# A nanobody against an IrrE N-terminal-like domain

The target is an IrrE N-terminal-like domain-containing protein from Bacillales.

Target sequence: MEWINDVIEKYIKKYKTNCPFELAKLLNIHVIFYDLPDEVDGMYYYTKRNKFIFINNKLSEFKQRFVCGHEIGHAELHTKISTPFLRSSTWFSVDRIEVEANYFATHLLLYNQEFENYETKIDILRENGIPYEMERFL

Starting nanobody, numbered sequentially along the chain: EVQLQESGGGLVQAGGSLRLSCAASGSIFSIIIAGWYRQAPGKQREVVAVIIGAEFILYVDSVKGRFTISRDNAKNTVYLQMNSLKPEDTAVYYCNVLLINGDFPEEWGKGTLVTVSS

Structure prediction before any mutation:
């Protein structure tokens, strides 16, 4: 997964932000909040060279940040693959493209965090709005 | 401003069918995402079905296999075909849309009442 860290470093140096919503704007990705079925957290949709990220309105702001980071992962690493984010399926997925998107979101949101300031990995995730299932990427 | 008009509701016996329509007007831009929602008396409005672009369709579990969402881009119209209707489907049905330029209706429409008798 170190190649994904290199991608994140490049974007942070170029765009000067780790905020997924700011980054999406700078990457010309359309972020849209919409009422989706409860089990759908978001979706990356690619059509006619346009990149769309749909985020479920019903999510908390912290979850929306993680979902946005996840869908940017698809937009930049898997550009031509449109995928829904199914809450229970995606967080535990072993599918390579979903694992890569989850890794991207986790390490984007944790960029510049000082791990020694936290007691546990779970504390790091909680304080940064990252699902605890992402501990496997730390 | 985008305006919506829902139609096609009515009274039907359990096991029957209805087709709802939602006409969107007030903009030149195409629909990128559309949804059908319903509100039963005393309950919160819930999502029923969502269509994204031309190819992605999402349903709440309770309607899978019975309801079909579709759209006609030329008419900026969204449909909900409801088959095998059950009394628990009784609700006011609303549509909502998002246009490719980010425009959306600021208020829900009046909806269309679907009543399913046992």
């Amino acid at each position: 997964m170190e190649w994904i860290n290199d991608v994140i470093e490049k974007y942070i140096k170029k765009y000067k932000t780790n905020c997924p919503f700011e980054l999406a704007k700078l990457l010309n990705i359309h972020v849209i909040f919409y009422d989706l079925p409860d089990e759908v957290d978001g979706m990356y949709y690619y059509t006619k060279r346009n990149k769309f990220i749909f985020i479920n309105n019903k999510l908390s702001e912290f979850k929306q940040r993680f979902v946005c980071g996840h869908e940017i992962g698809h937009a930049e690493l898997h550009t031509k693959i449109s995928t829904p984010f199914l809450r229970s399926s995606t967080w535990f997925s072993v599918d390579r493209i979903e694992v890569e998107a989850n890794y991207f979101a986790t390490h984007l949101l944790l960029y510049n965090q000082e791990f020694e300031n936290y007691e546990t990995k779970i504390d790091i995730l909680r304080e940064n709005g990252i699902p605890y299932e992402m501990e496997r990427f730390l | 401003e985008v305006q919506l008009q829902e139609s096609g509701g009515g009274l039907v016996q359990a096991g029957g069918s209805l087709r709802l329509s939602c006409a969107a007007s007030g903009s030149i831009f195409s629909i990128i995402i559309a949804g059908w929602y319903r509100q039963a008396p005393g309950k919160q409005r819930e999502v029923v079905a969502v269509i994204i672009g031309a190819e992605f369709i999402l349903y709440v579990d309770s309607v899978k296999g019975r309801f079909t969402i579709s759209r006609d881009n030329a008419k900026n119209t969204v449909y909900l075909q409801m088959n095998s209707l059950k009394p628990e489907d009784t609700a006011v049905y609303y549509c909502n849309v998002l246009l490719i330029n980010g425009d959306f209706p600021e208020e829900w429409g009046k909806g269309t009442l679907v009543t399913v008798s046992s």

All structures and binding changes here are computed predictions of each variant's interface, not measurements.

## CDR2 and CDR3

What do Phe56Asn and Val97Thr do to the starting nanobody, our first template? Phe56 in CDR2 rests against target Met43 and Ser82, while Val97 in CDR3 grazes target Tyr34. The pair is predicted to be deleterious, with no reliable binding mode, and is dropped. A small amide probably cannot replace the ring beside methionine, though either mutation could be responsible.

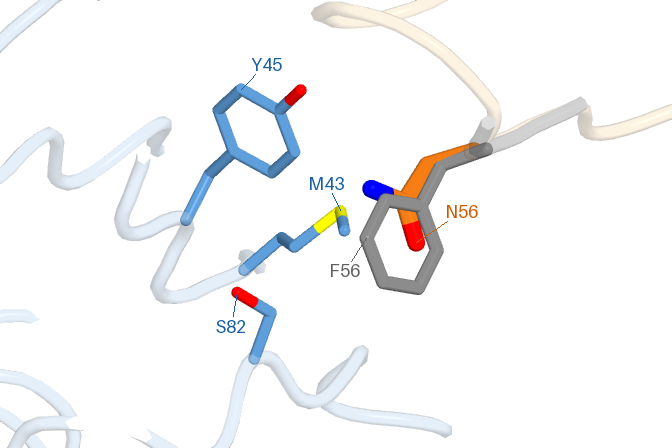
Phe56Asn laid onto the template's pose near target Met43, Tyr45 and Ser82, with the old side chain gray, the new one orange and target residues blue. Only one of the repeated predictions is pictured each time, with dashes for its possible hydrogen bonds; only those that persist from model to model count as bonds in the text.

How does Ile100Tyr fare in CDR3, where the isoleucine lies against target Phe52? It is predicted to be neutral, so the template stays. The nanobody docks differently, with Tyr100 meeting target Pro37 and hydrogen bonding to target Glu39. These contacts belong to another pose and bring no computed advantage.

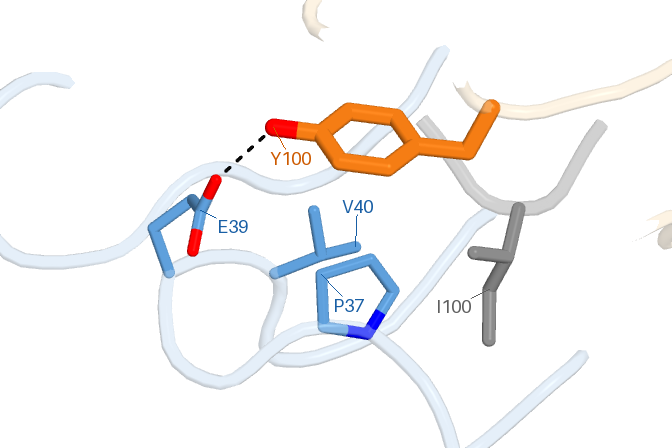
Ile100Tyr with target Pro37, Glu39 and Val40, the old binder laid onto the new pose.

What about Ala54Glu with Phe104Leu? Ala54 in CDR2 only brushes target Tyr45, and Phe104 in CDR3 has no lasting contact. This mutant is expected to be a stronger binder and becomes the template. Neither new residue touches the target consistently, and binder Leu98 loses contact with target Tyr34, so the contacts do not explain the gain.

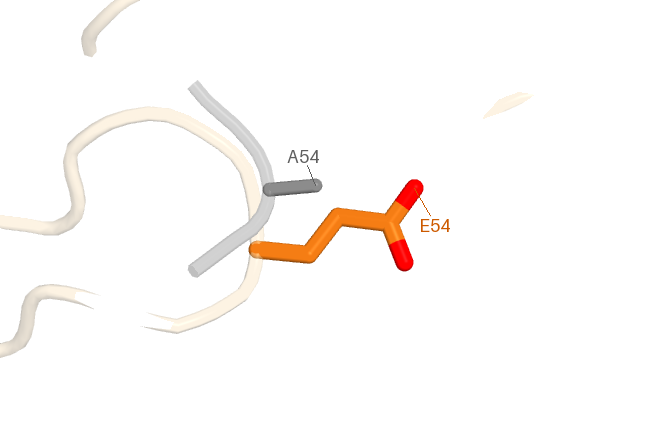
Ala54Glu, with no target residue close enough to be drawn.

## Around target Tyr34 and Pro37

What follows from Gly35Gln and Leu58Glu? The backbone of Gly35 in CDR1 hydrogen bonds to target Tyr34, and Leu58 in CDR2 covers target Pro37, Val40 and Phe85. The calculation strongly disfavors the pair, which is discarded. No dependable pose emerges. Glutamine may crowd a close backbone approach, and glutamate would put a charge on a nonpolar patch near the acidic target Glu39.

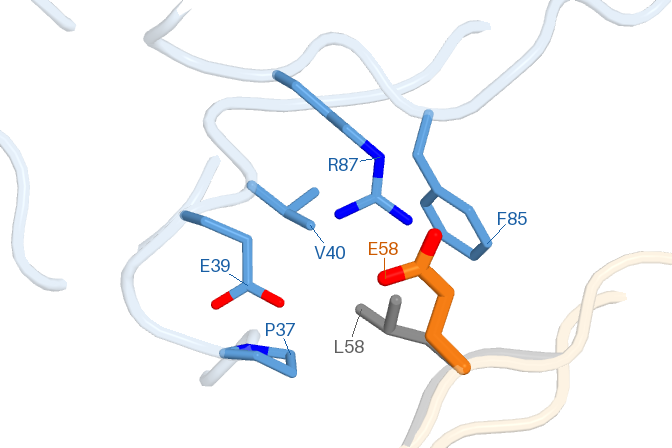
Leu58Glu laid onto the template's pose, with target Pro37, Glu39, Val40, Phe85 and Arg87.

## The face around target Tyr45 and Phe52

How does Ile100Tyr behave in the present template, where Ile100 only skims target Thr47, Asn50 and Phe52? The prediction is again neutral, and isoleucine stays. The ring settles against target Thr47 and Phe52, and binder Lys64 gains a salt bridge to target Glu39. Extra contact at this site seems to count for little.

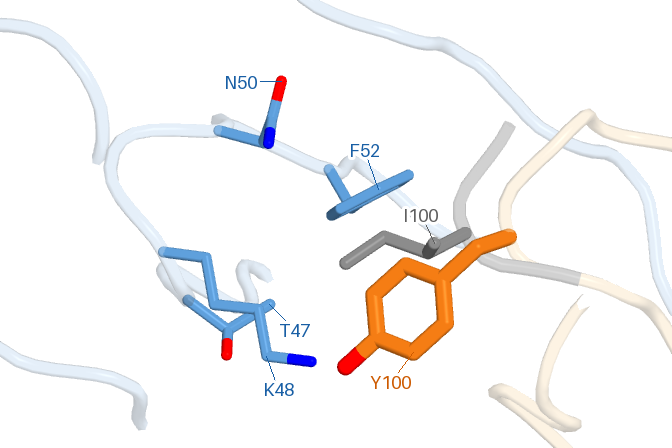
Ile100Tyr with target Thr47, Lys48, Asn50 and Phe52.

What is the effect of Gly53Thr and Phe56Leu, both in CDR2? Gly53 lightly touches target Tyr45, while Phe56 nestles among target Met43, Tyr45, Ser82 and Phe85. A much weaker binder is expected, so neither is kept. The model cannot place the mutant reliably. Leucine lacks the ring's flat face, and threonine may restrict a loop that relies on glycine's flexibility.

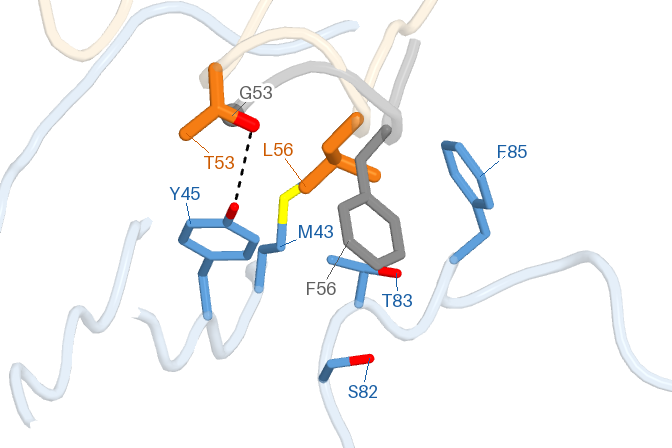
Phe56Leu and Gly53Thr with target Met43, Tyr45, Ser82, Thr83 and Phe85.

## CDR1 and CDR2

What happens with Gly35Leu and Phe56Tyr? Gly35 makes the backbone hydrogen bond to target Tyr34, and Phe56 occupies the site around target Met43. The pair is predicted to be strongly deleterious and is set aside. No trustworthy pose is found. Tyrosine adds only a hydroxyl, but the bulk added at 35 could explain the loss alone, so this says little about tyrosine itself.

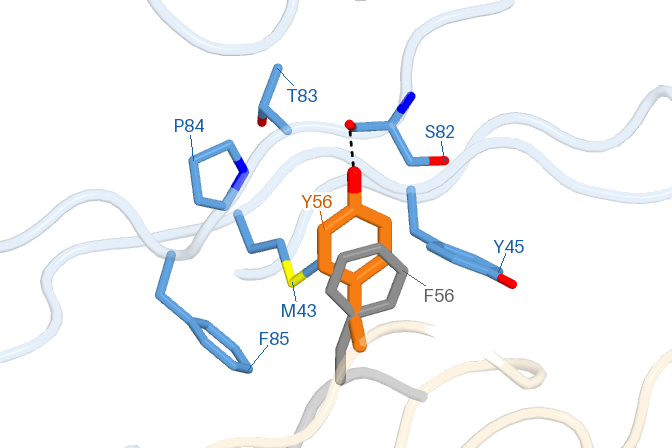
Phe56Tyr with target Met43, Tyr45, Ser82, Thr83, Pro84 and Phe85.

Does Ala34Thr matter in CDR1, where the alanine just reaches target Tyr34? The calculation is indifferent, and the template stands. Thr34 has no persistent target contact. Binder Lys64 gains the salt bridge to target Glu39, while binder Tyr37 loses its hydrogen bond to the backbone of target Asp35. The two changes may offset each other.

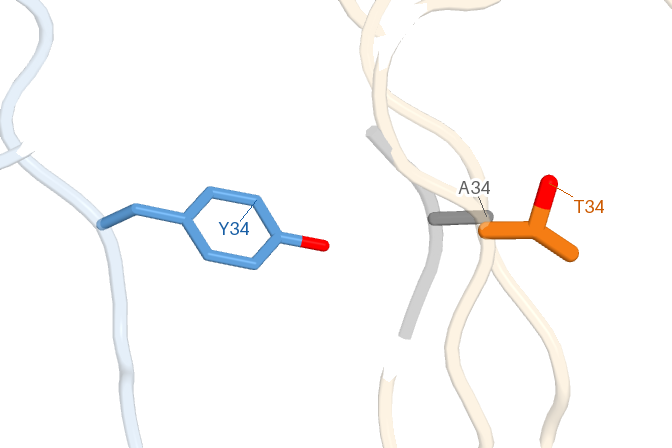
Ala34Thr beside target Tyr34.

How do Gly53Trp and Leu58Pro fare? The glycine grazes target Tyr45, and the leucine lies over target Pro37, Val40 and Phe85. This mutant is heavily disfavored by the calculation and goes no further. Its docking is unresolved. Tryptophan may not fit where glycine sits, and proline, which lacks a backbone NH, could distort the strand while giving up leucine's reach.

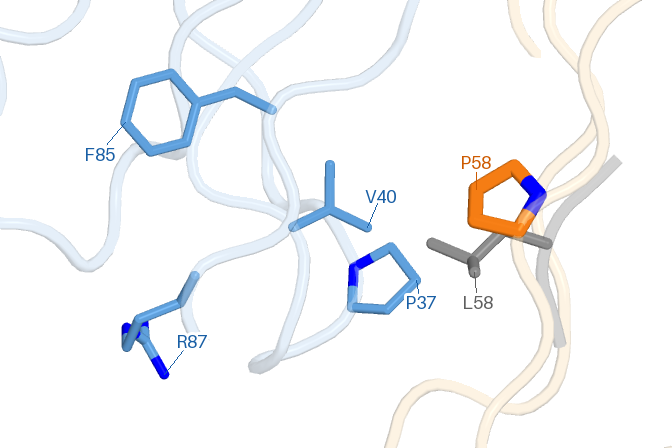
Leu58Pro with target Pro37, Val40, Phe85 and Arg87.

## The target strands carrying Ile32, Tyr34 and Tyr45

What does Leu98Arg do in CDR3, where the leucine contacts target Ile32? It is predicted to be highly beneficial, and this mutant becomes the template. Arg98 keeps that contact, while binder Glu55 now lies against target Tyr45 and hydrogen bonds to it. Arginine's long stem can plausibly do leucine's nonpolar job while its charged tip stays hydrated. The gain belongs to this single mutation, though it may act partly through how CDR2 settles.

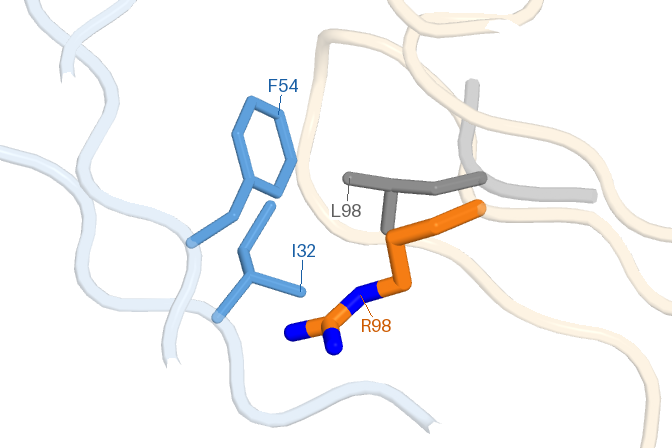
Leu98Arg with target Ile32 and Phe54.

What comes of Gly35Leu with Ile52Val? Gly35 bonds through its backbone to target Tyr34, and Ile52 in CDR2 fits against target Met43, Tyr45 and Phe54. Binding is expected to be far weaker, so the template is unchanged. No credible pose remains. Valine may leave a gap, but every mutant with a side chain at 35 has lost its pose, which points to crowding there.

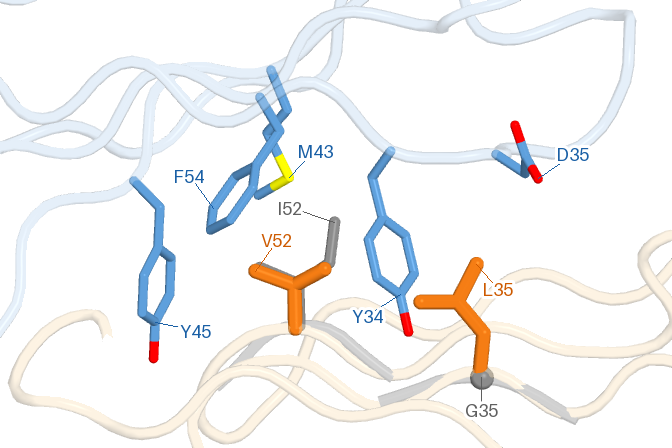
Ile52Val and Gly35Leu laid onto the template's pose, with target Tyr34, Asp35, Met43, Tyr45 and Phe54.

And Ile33Ala with Gly53His? Ile33 in CDR1 spans target Tyr34 and Phe54, while Gly53 makes only glancing contact with target Tyr45. The calculation disfavors this pair, and it is not retained. His53 leans on target Tyr45 and hydrogen bonds to it, but Ala33 reaches only target Tyr34. Lost nonpolar contact or strain at 53 may outweigh the new bond.

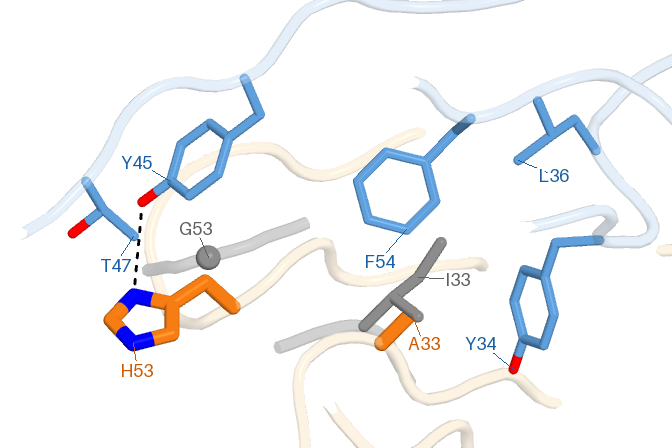
Ile33Ala and Gly53His with target Tyr34, Leu36, Tyr45, Thr47 and Phe54.

What do Ile32Tyr and Asn96Met bring? Binder Ile32 in CDR1 sits against target Tyr45 and Phe52, and Asn96 in CDR3 hydrogen bonds to target Tyr34, including through the backbone. The predicted effect is severely deleterious, and both are dropped. The complex has no well-defined arrangement. Tyrosine may be too large between the target's rings, and methionine cannot match asparagine's side-chain hydrogen bonding.

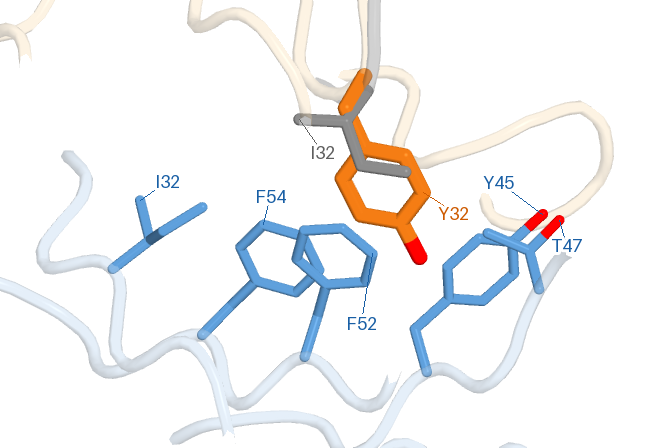
Ile32Tyr laid onto the template's pose, with target Ile32, Tyr45, Thr47, Phe52 and Phe54.

How does the template respond to Glu55Arg and Arg98Leu? Glu55 in CDR2 touches and hydrogen bonds to target Tyr45, and Arg98 rests on target Ile32. The mutant is expected to be a much weaker binder and is rejected. Leu98 still meets target Ile32, but Arg55 has no stable contact. Binder Gly35 loses its bond to target Tyr34, and binder Val50 leaves target Tyr34 and Leu36, while binder Tyr37 gains a hydrogen bond to target Tyr34. Undoing Leu98Arg probably contributes, so the cost of reversing the charge at 55 is unclear.

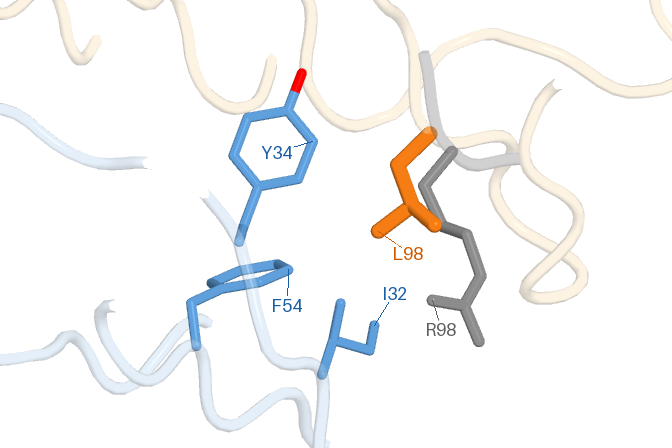
Arg98Leu with target Ile32, Tyr34 and Phe54.

What about the CDR1 neighbors Ile33Val and Ala34Arg? Ile33 contacts target Tyr34 and Phe54, and Ala34 brushes target Tyr34. The calculation is strongly against this mutant, so the template holds. Both new residues keep those contacts, and binder Tyr37 and the backbone of binder Glu54 gain hydrogen bonds to target Tyr34 and Tyr45, respectively. However, binder Gly35 loses its backbone bond, and binder Val47 and Val50 leave target Leu36. Since threonine is tolerated at 34, arginine's bulk or charge may be shifting the interface, though the shorter valine could also matter.

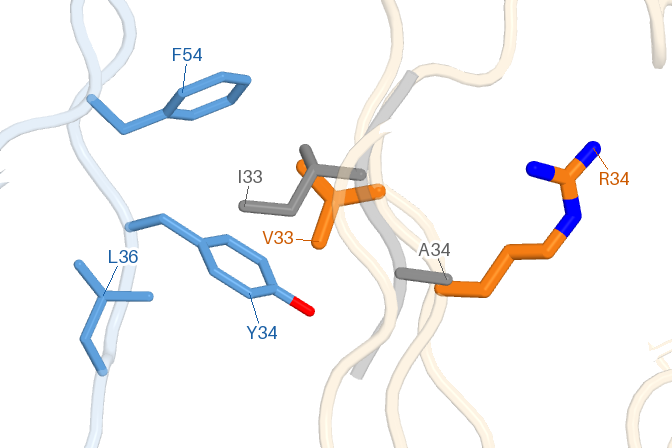
Ile33Val and Ala34Arg with target Tyr34, Leu36 and Phe54.

## The target loop from Asp35 to Val40

What is the result of Leu58Phe and Glu106Ser? Leu58 lies on target Pro37 and Val40, while Glu106 in CDR3 makes no regular contact. The pair is predicted to be beneficial and gives a new template. Phe58 keeps leucine's partners and also reaches target Pro84, while Ser106 stays clear of the target. Binder Val50 gains contact with target Pro37, and binder Lys64 forms a salt bridge with target Glu39. Aromatic rings suit proline surfaces, making Phe58 the likelier cause, although neither mutation is tested alone.

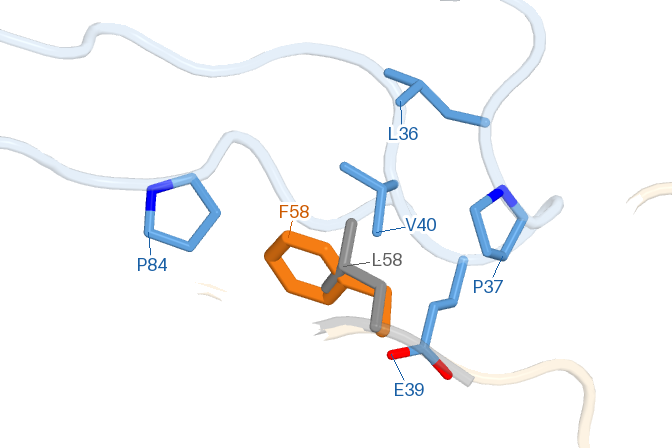
Leu58Phe with target Leu36, Pro37, Glu39, Val40 and Pro84.

How do Gly53Val and Asn96Gln turn out? Gly53 skims target Tyr45, and Asn96 lies against target Tyr34 with a backbone hydrogen bond. Far weaker binding is expected, and neither is adopted. Gln96 preserves those interactions, Val53 presses on target Tyr45, and binder Tyr37 gains a hydrogen bond to target Tyr34. Yet binder Ile32 loses target Tyr45, and binder Val47 and Val50 lose target Leu36. The added bulk may push the surfaces out of register.

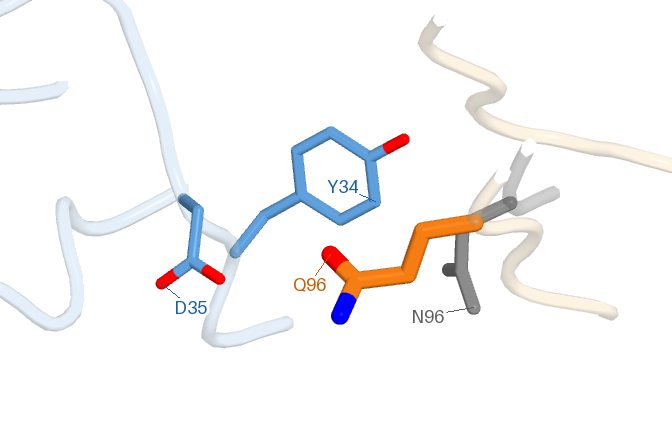
Asn96Gln with target Tyr34 and Asp35.

## The whole interface

The best design carries Ala54Glu, Leu58Phe, Leu98Arg, Phe104Leu and Glu106Ser. It is expected to be a much stronger binder than the starting nanobody, and its interface is predicted with confidence.

Final sequence: EVQLQESGGGLVQAGGSLRLSCAASGSIFSIIIAGWYRQAPGKQREVVAVIIGEEFIFYVDSVKGRFTISRDNAKNTVYLQMNSLKPEDTAVYYCNVRLINGDLPSEWGKGTLVTVSS

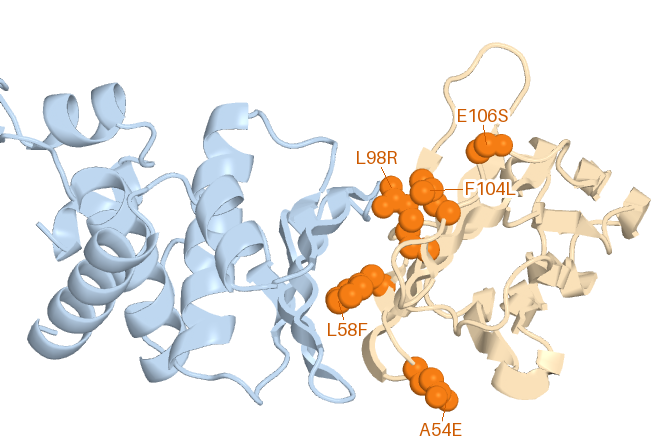
The final complex, with the target pale blue, the binder pale orange and side chains that differ from the start as orange spheres.

The predictions favor close nonpolar cover of the target's aromatic strands. Binder Ile32, Ile33 and Ile52 cover target Tyr34, Met43, Tyr45, Phe52 and Phe54 between them, and binder Phe56 meets target Met43, Tyr45 and Ser82. Binder Ile100 touches target Phe52, and tyrosine there does about as well. On the neighboring loop, binder Val47 and Val50 cover target Leu36 and Pro37, while binder Phe58 spans target Pro37, Val40 and Pro84.

Among polar residues, the clearest computed preference is arginine over leucine at binder position 98. In the final model it rests on target Ile32 and Tyr34 and hydrogen bonds to the backbone of target Phe33. Binder Gly35 and Asn96 make backbone hydrogen bonds with target Tyr34, binder Tyr37 bonds to the backbone of target Asp35, and binder Glu55 bonds to target Tyr45. Binder Lys64 pairs with target Glu39, although binder Asp61 brings a like charge close by.

The predictions argue against replacing binder Gly35, Gly53 or Phe56, shrinking Ile33 or Ile52, enlarging Ile32 or Asn96, or placing arginine at 34 or 55, or glutamate or proline at 58. All these warnings come from double mutants, so individual blame is uncertain. Overall, the calculations favor keeping the close fit around target Tyr34 and Leu36 over adding hydrogen bonds at its expense.